Biochemist: The surface this binder covers is a stretch of strands and loops on a DUF5606 domain-containing protein from Bacteroidales.

The target sequence is: MFERILTISGKPGLYRLLSQGRNMFIVEAVDATKKRMPVYNSDKVVMLDDIAIYTDTEEIPLREVFAKIQEKEGGVLPFDMKAATPEELVEYFESVMPDYDRERVYLTHIKKIYAWYNILVENGVVDFTQEEVAEEAAE

The starting 64-residue minibinder is: SAEEAIESIRRAKEYFNPEEFIEFLKSYINHLAKELKKTGDEKVLEALLLAIEVYKYYKKLYNQ

In silico complex, binder last:
């Protein structure tokens, strides 16, 4: 489920990939409307599962960041981003990602992560675990 | 190209109800028209003409 979630530049919210053709995607909005629409090669699309967050030592997949928030909160974030101060927003992120790279990860990125997390959880996209590798069981 | 247009239209018909499909065809025609204006590509023109014919067919079929 998470592996099919994407964002489209210039359009608010998140979308789920339904079909991928050579020159066109068909997507469904991650919200109550579940509206379907085409997305063309001229649109700028980013798959959330391709996003990683910089830390002091490595890059952490966005999926793992969401998993950390969910483990701590069990649901939506416990604050209103519009009411929180910049300091409060950064402080919360530090509690989840203490080693995040403060020179590369800005408040705008942090706010986007929070907004995306809440959208996903509110709409039932809650499995942030990595896909199991079938051959691993042989140990 | 016309092949790419056929594939896109066929895939869209699988995922959209009749009203959504008509809206898709309008959106796709507009997209191809913009692409043609940008590139002047003859293959884009072929795709555009095909999409217009498909739109005319299904608009008549669903409206009458």
């Amino acid at each position: 489920m998470f592996e099919r979630i994407l964002t489209i530049s210039g359009k608010p919210g998140l979308y789920r990939l339904l079909s991928q053709g050579r020159n066109m995607f068909i997507v469904e909005a991650v919200d109550a409307t579940k509206k379907r629409m085409p997305v063309y090669n001229s649109d700028k699309v980013v798959m959330l599962d391709d996003i990683a967050i910089y830390t002091d030592t490595e890059e952490i997949p966005l999926r793992e960041v969401f998993a950390k928030i969910q483990e701590k909160e069990g649901g939506v974030l416990p604050f209103d981003m519009k009411a929180a101060t910049p300091e409060e927003l950064v402080e919360y992120f530090e509690s989840v990602m203490p080693d995040y790279d403060r020179e590369r990860v800005y408040l705008t990125h942090i706010k986007k992560i929070y907004a995306w997390y809440n959208i996903l959880v509110e709409n039932g996209v809650v499995d942030f675990t990595q896909e199991e590798v079938a051959e691993e069981a042989a140990e | 190209s016309a092949e790419e247009a056929i594939e896109s239209i066929r895939r869209a018909k699988e995922y959209f109800n009749p009203e959504e499909f008509i809206e898709f065809l309008k959106s796709y025609i507009n997209h191809l028209a913009k692409e043609l204006k940008k590139t002047g590509d003859e293959k884009v023109l072929e795709a555009l003409l095909l999409a217009i014919e498909v739109y005319k067919y299904y608009k008549k079929l669903y409206n009458q």

How do they meet?

Structural biologist: Every structure and outcome here is computed, not measured. The binder's first helix lies along target residues L18 to I26, and the following loop meets target R36 and M37. The second helix covers target M24, P38 and Y40. We compare each trial with the parent sequence, meaning the best design so far.

Biochemist: What does the first trial, E3->Y + R11->P + Y15->L, do to the binder?

Structural biologist: It ranks worse. Originally E3 grazes target R22, R11 hydrogen-bonds to target S19, and Y15 rests against target L18, S19 and I26. The variant cannot be placed reliably, so its contacts are unknown. Proline may disrupt the first helix, but its effect isn't isolated.

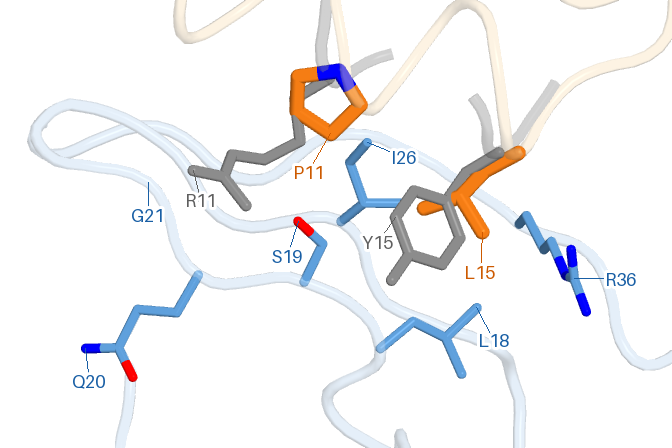
R11->P and Y15->L near target L18, S19, I26 and R36, with old side chains gray, new ones orange and target residues blue. Each close-up shows one of several predicted models, with close polar atoms joined by dashes; some don't hold up in repeat predictions, and the text doesn't count them.

Biochemist: What about A12->G in the same helix?

Structural biologist: The ranking is about the same, so the parent sequence stays. Alanine only brushes target M24 and I26, and glycine still brushes I26. The methyl group seems to contribute little.

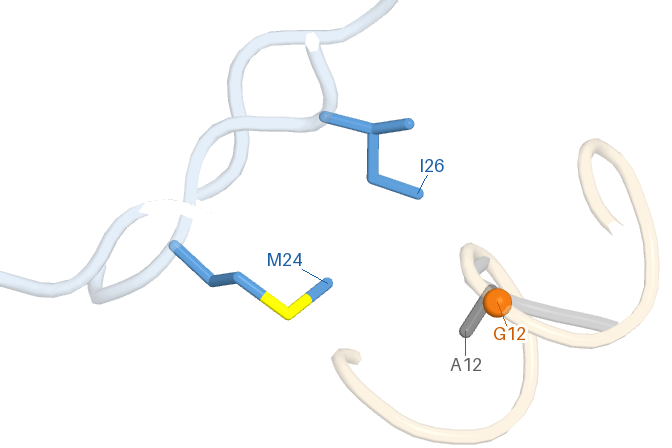
A12->G beside target M24 and I26.

Biochemist: And F16->M, in the loop?

Structural biologist: That is expected to help greatly, and it enters the parent sequence. Phenylalanine contacts target I26, R36 and M37, while methionine keeps R36 and M37. Binder E20 now lies against target R36 and hydrogen-bonds to its backbone, although binder Y15 loses its bond to the target L18 backbone. A flexible side chain may let this region settle better than a rigid ring does.

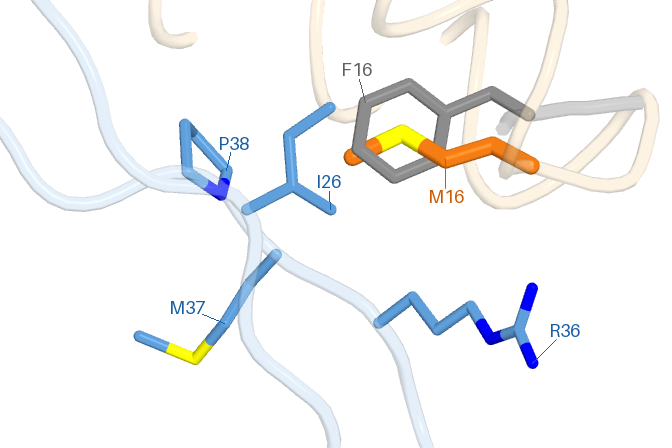
F16->M with target I26, R36, M37 and P38.

Biochemist: How does K34->R in the binder's second helix fare?

Structural biologist: It ranks worse. Neither residue contacts the target steadily, so the contacts don't explain the drop.

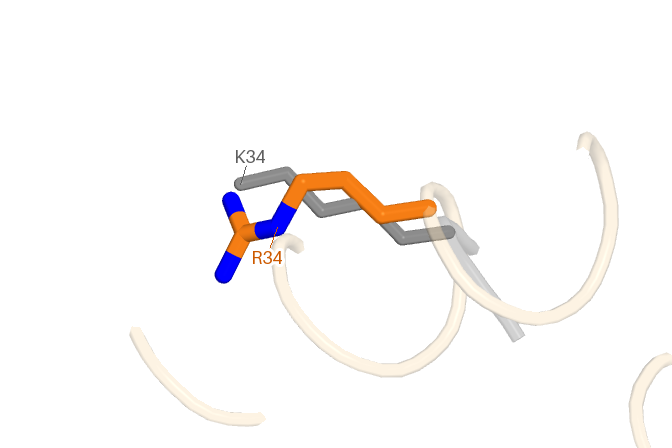
K34->R, with no target residue close enough to draw.

Biochemist: What happens with Y15->L alone?

Structural biologist: We expect a weaker binder. Leucine keeps the contact with target I26, and its backbone still hydrogen-bonds to target R36. It loses tyrosine's reach to target L18 and S19, which may be the cost in this background.

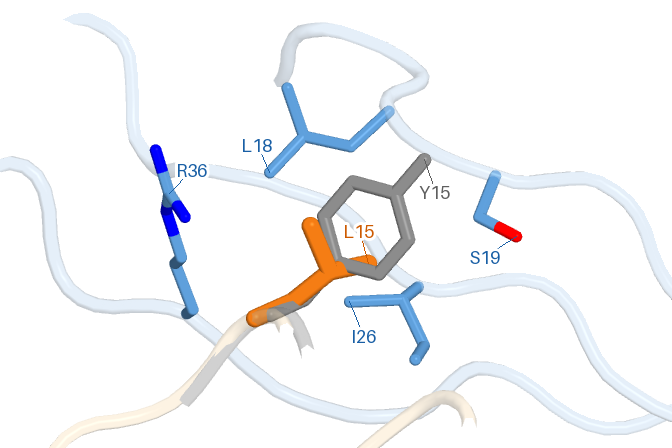
Y15->L near target L18, S19, I26 and R36.

Biochemist: And R11->L + Y15->F + F24->W?

Structural biologist: This trial ranks far worse, with no dependable binding arrangement. It replaces R11, which bonds to target S19, removes the Y15 hydroxyl, and enlarges F24, which sits against target M24 and P38. Tryptophan might crowd that spot, but the edits can't be separated.

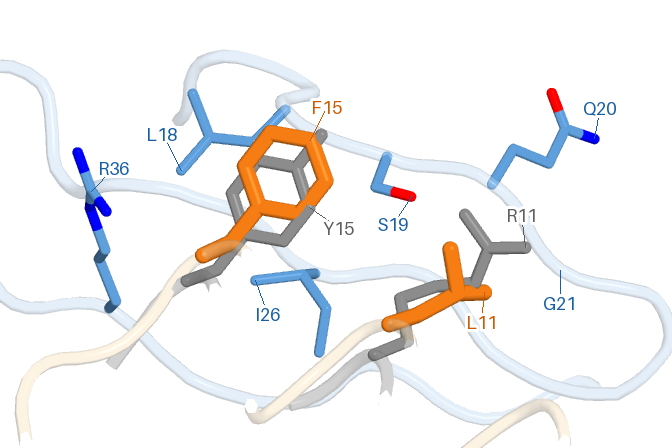
R11->L and Y15->F near target L18, S19, I26 and R36.

Biochemist: What about Y15->E + F24->L + S27->Y?

Structural biologist: Together they are expected to hurt badly. The rings facing target I26 and P38 go, and a bulky residue replaces the serine bonded to target Y40. A charge near hydrophobic I26 could be unfavorable, though the complex is too uncertain to show new contacts.

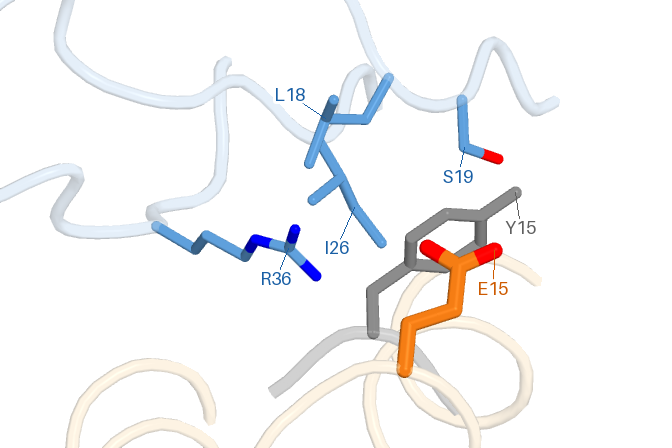
Y15->E, laid onto the earlier design's pose, near target L18, S19, I26 and R36.

Biochemist: How does R11->Q + M16->F + E42->K compare?

Structural biologist: It ranks worse. Q11 keeps the hydrogen bond to target S19 and adds one to the target M24 backbone, while position 42 makes no steady contact either way. Binder E4 loses its bond to target N23, and binder E20 lets go of target R36. That last loss fits with undoing the methionine edit, without proving it responsible.

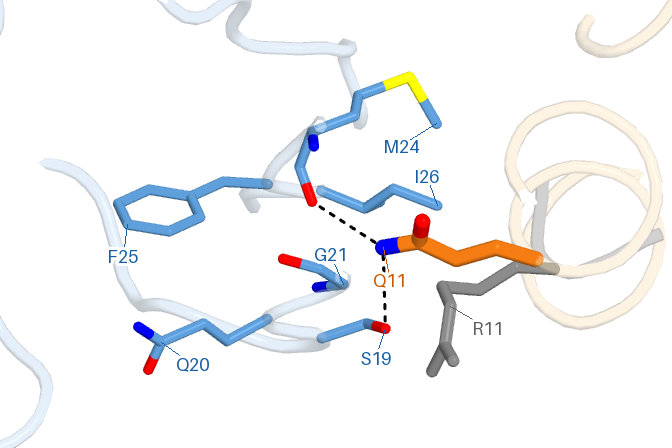
R11->Q near target S19, M24 and I26.

Biochemist: And R11->L by itself?

Structural biologist: That is expected to hurt. Leucine lies against target M24 and I26 but cannot make arginine's hydrogen bond to target S19. Here the hydrophobic contact apparently doesn't repay the loss.

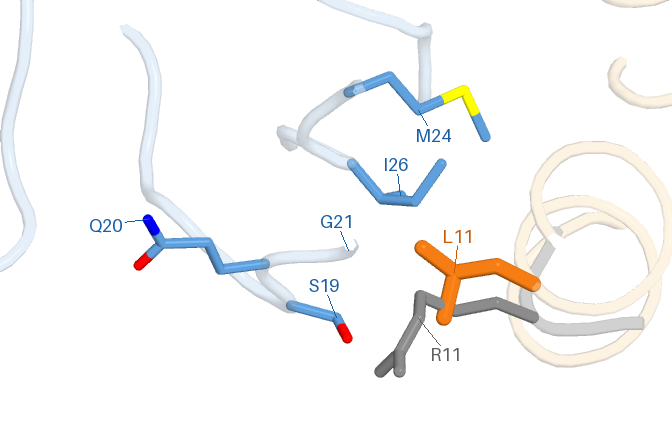
R11->L with target S19, M24 and I26.

Biochemist: What does S8->I do in the first helix?

Structural biologist: It ranks far worse. Both residues touch target M24, but binder E4 loses its hydrogen bond to target N23, while binder R11 gains one to the M24 backbone. Isoleucine branches close to the main chain, and its bulk may shift the helix against the target.

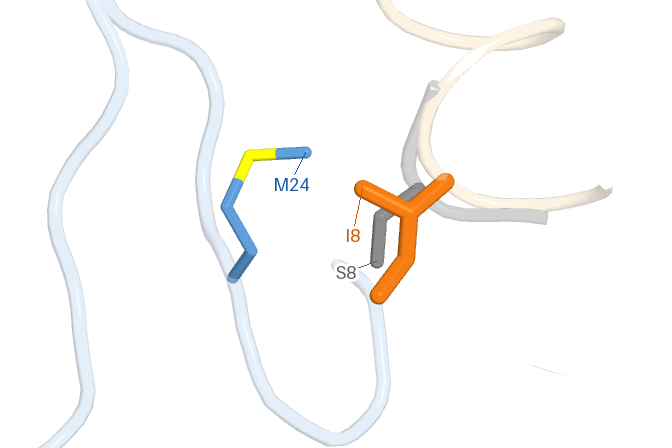
S8->I beside target M24.

Biochemist: And I29->V in the second helix?

Structural biologist: The ranking hardly moves, and the edit isn't kept. Neither side chain has a lasting contact with the target.

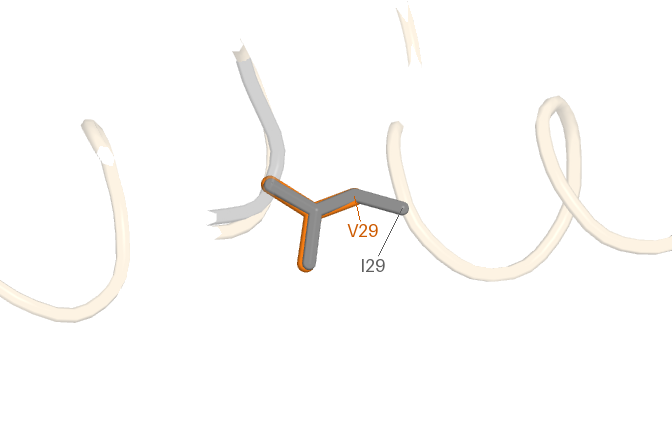
I29->V, with no target residue within drawing range.

Biochemist: What about H31->G, further along?

Structural biologist: A much weaker binder is expected. Histidine rests against target Y40, and glycine has no side chain to do so. The hydrogen bonds to Y40 from binder S27 and the binder Y28 backbone also vanish. Histidine may hold Y40 in position for them, and glycine may loosen the helix too.

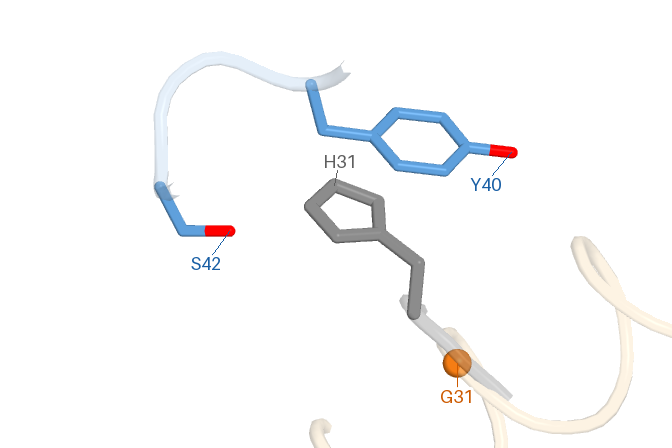
H31->G near target Y40 and S42.

Biochemist: How does E4->D + R11->L + Y28->H fare?

Structural biologist: It ranks far worse. D4 keeps the bond to target N23 and adds a salt bridge to target R22, but L11 touches target S19 and I26 without hydrogen bonding. H28 bonds to target Y40 yet lacks tyrosine's packing there, and binder S27 loses its Y40 bond. The disturbance around Y40 plausibly adds to the cost of leucine.

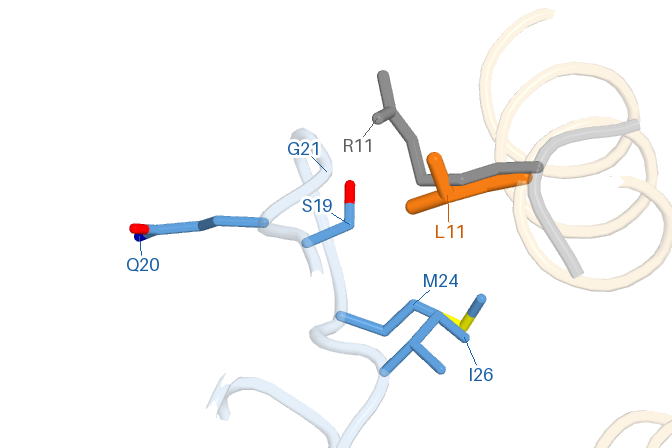
R11->L near target S19, Q20, M24 and I26.

Biochemist: And E4->S + Y28->M + H31->Y?

Structural biologist: That combination is expected to hurt greatly. Much survives: S4 bonds to target N23, the M28 backbone bonds to target Y40, and Y31 leans on Y40. The visible loss is binder Y28's packing against Y40. That suggests the ring matters, though no trial changes it alone.

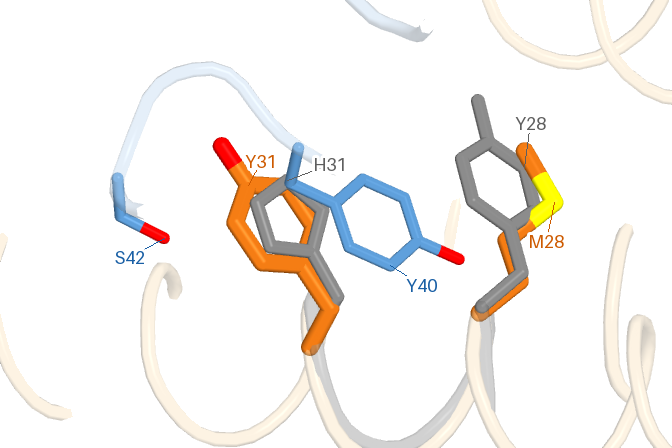
Y28->M and H31->Y near target Y40 and S42.

Biochemist: What about S8->N + R11->L + Y15->L?

Structural biologist: It ranks better, and all three edits join M16 in the parent sequence. N8 keeps the contact with target M24, reaches target R22 and hydrogen-bonds to its backbone. Binder E4 and E7 also close against R22, though E4 loses its bond to target N23. L11 touches target S19 and I26 without arginine's hydrogen bond, while L15 keeps target I26 and R36 but gives up L18 and S19.

Each leucine ranks worse alone, so context matters. Asparagine's amide may anchor the target loop well enough to outweigh them, or the leucines may work better as a pair around I26. No trial isolates N8.

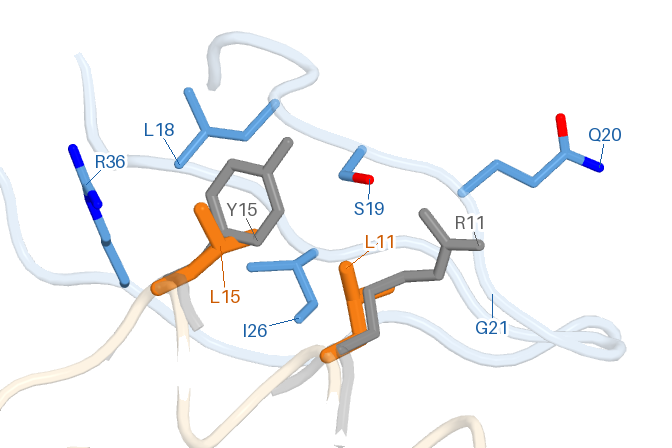
R11->L and Y15->L with target L18, S19, I26 and R36.

Biochemist: And K43->R in the third helix?

Structural biologist: It ranks about level, leaving the parent sequence unchanged. The charge is conserved, and neither residue engages the target consistently.

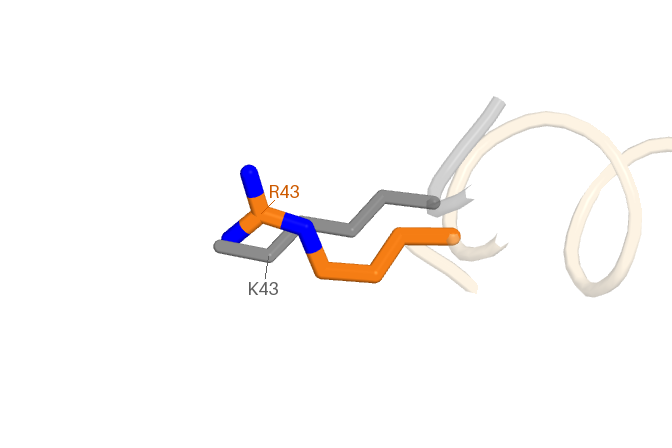
K43->R, with no target residue near enough to show.

Biochemist: What does N8->T + L11->D + A12->G do?

Structural biologist: We expect a far weaker binder. T8 touches target M24 but loses R22, and binder E7 no longer rests against R22, although binder E4 regains its bond to target N23. D11 only skims target I26, as position 12 does before and after. Since A12->G is neutral earlier, I suspect the lost backbone bond and the charge beside I26.

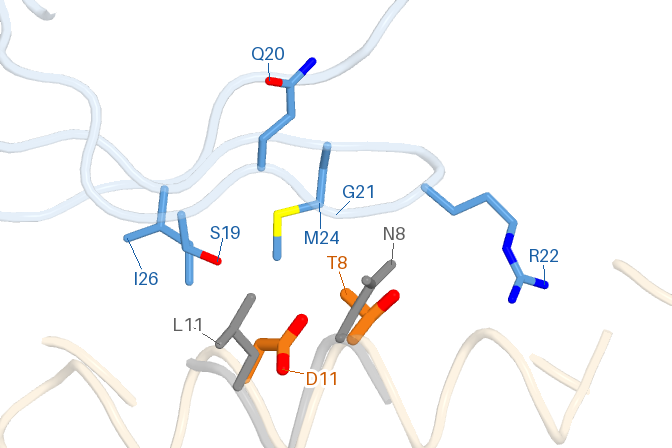
N8->T and L11->D near target S19, R22, M24 and I26.

Biochemist: How about E4->Q + E20->V + F24->Y?

Structural biologist: This ranks far worse, and no trustworthy pose emerges. Glutamine lacks the charge for E4's salt bridge to target R22, and valine's side chain cannot hydrogen-bond to the target R36 backbone. Tyrosine adds a hydroxyl where F24 meets hydrophobic target M24 and P38. Any of these could contribute.

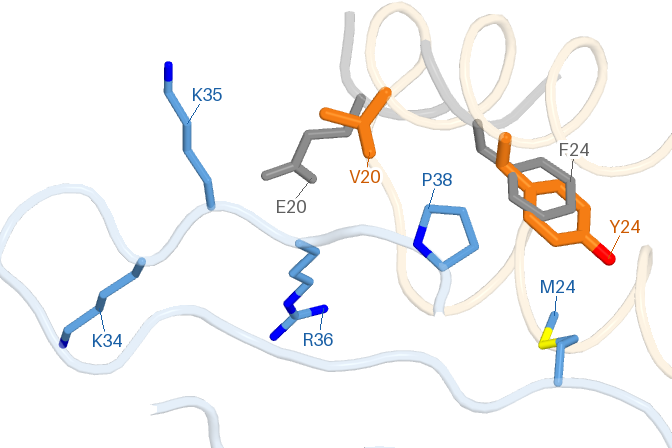
E20->V and F24->Y near target M24, K35, R36 and P38.

Biochemist: And N8->Q + L15->V + E20->D?

Structural biologist: These are expected to hurt severely. V15 keeps leucine's contacts, and D20 keeps the bond to target R36 while adding a salt bridge to target K35. But Q8 touches only target M24, losing the R22 backbone bond. Binder E4 and E7 stop nestling against R22, and E7 loses its salt bridge there. Glutamine's extra methylene may misplace the amide, though the other edits could share the blame.

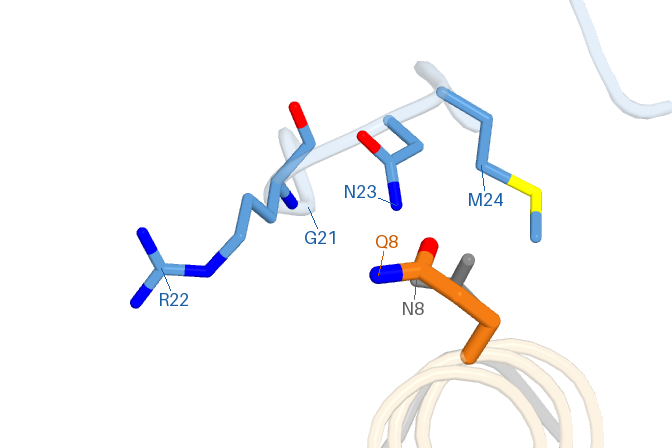
N8->Q beside target G21, R22, N23 and M24.

Biochemist: Which design comes out best overall?

Structural biologist: The one carrying S8->N + R11->L + Y15->L + F16->M. It ranks far better than the start, and its interface is predicted with confidence.

Its sequence is: SAEEAIENIRLAKELMNPEEFIEFLKSYINHLAKELKKTGDEKVLEALLLAIEVYKYYKKLYNQ

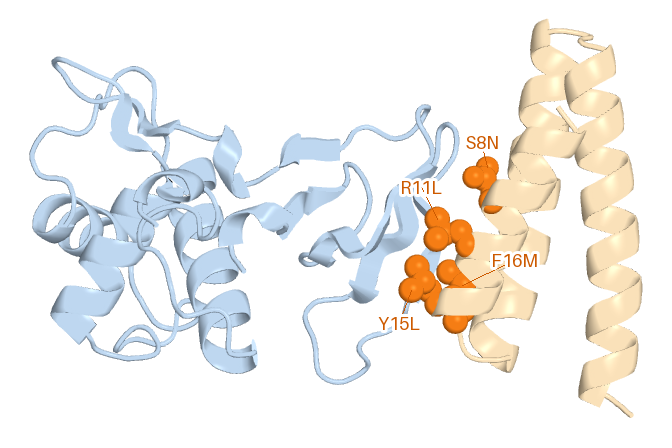
The final complex, with the target pale blue, the binder pale orange and side chains that differ from the start as orange spheres.

Biochemist: So what does this target want from a binder?

Structural biologist: At the target's R22 loop, the predictions favor a short amide, binder N8, reaching the backbone, with acidic E4 and E7 pairing with the arginine. Across the strands they favor hydrophobic cover: binder L11 and L15 on target I26, and F24 on target M24 and P38. Those leucines are favored only together with N8; beside S8, arginine and tyrosine rank better than either single replacement.

Around target R36 and M37, they favor flexible M16, the clearest gain from one edit, with binder E20 bonding to the R36 backbone. Around target Y40, they favor keeping the binder's small polar S27 and the rings of Y28 and H31.

They argue against isoleucine at binder position 8 and glycine at 31. Less certainly, because those edits come in groups, they disfavor threonine or glutamine at 8, proline or aspartate at 11, and replacing F24 or Y28. Conservative edits away from the interface bring no predicted gain.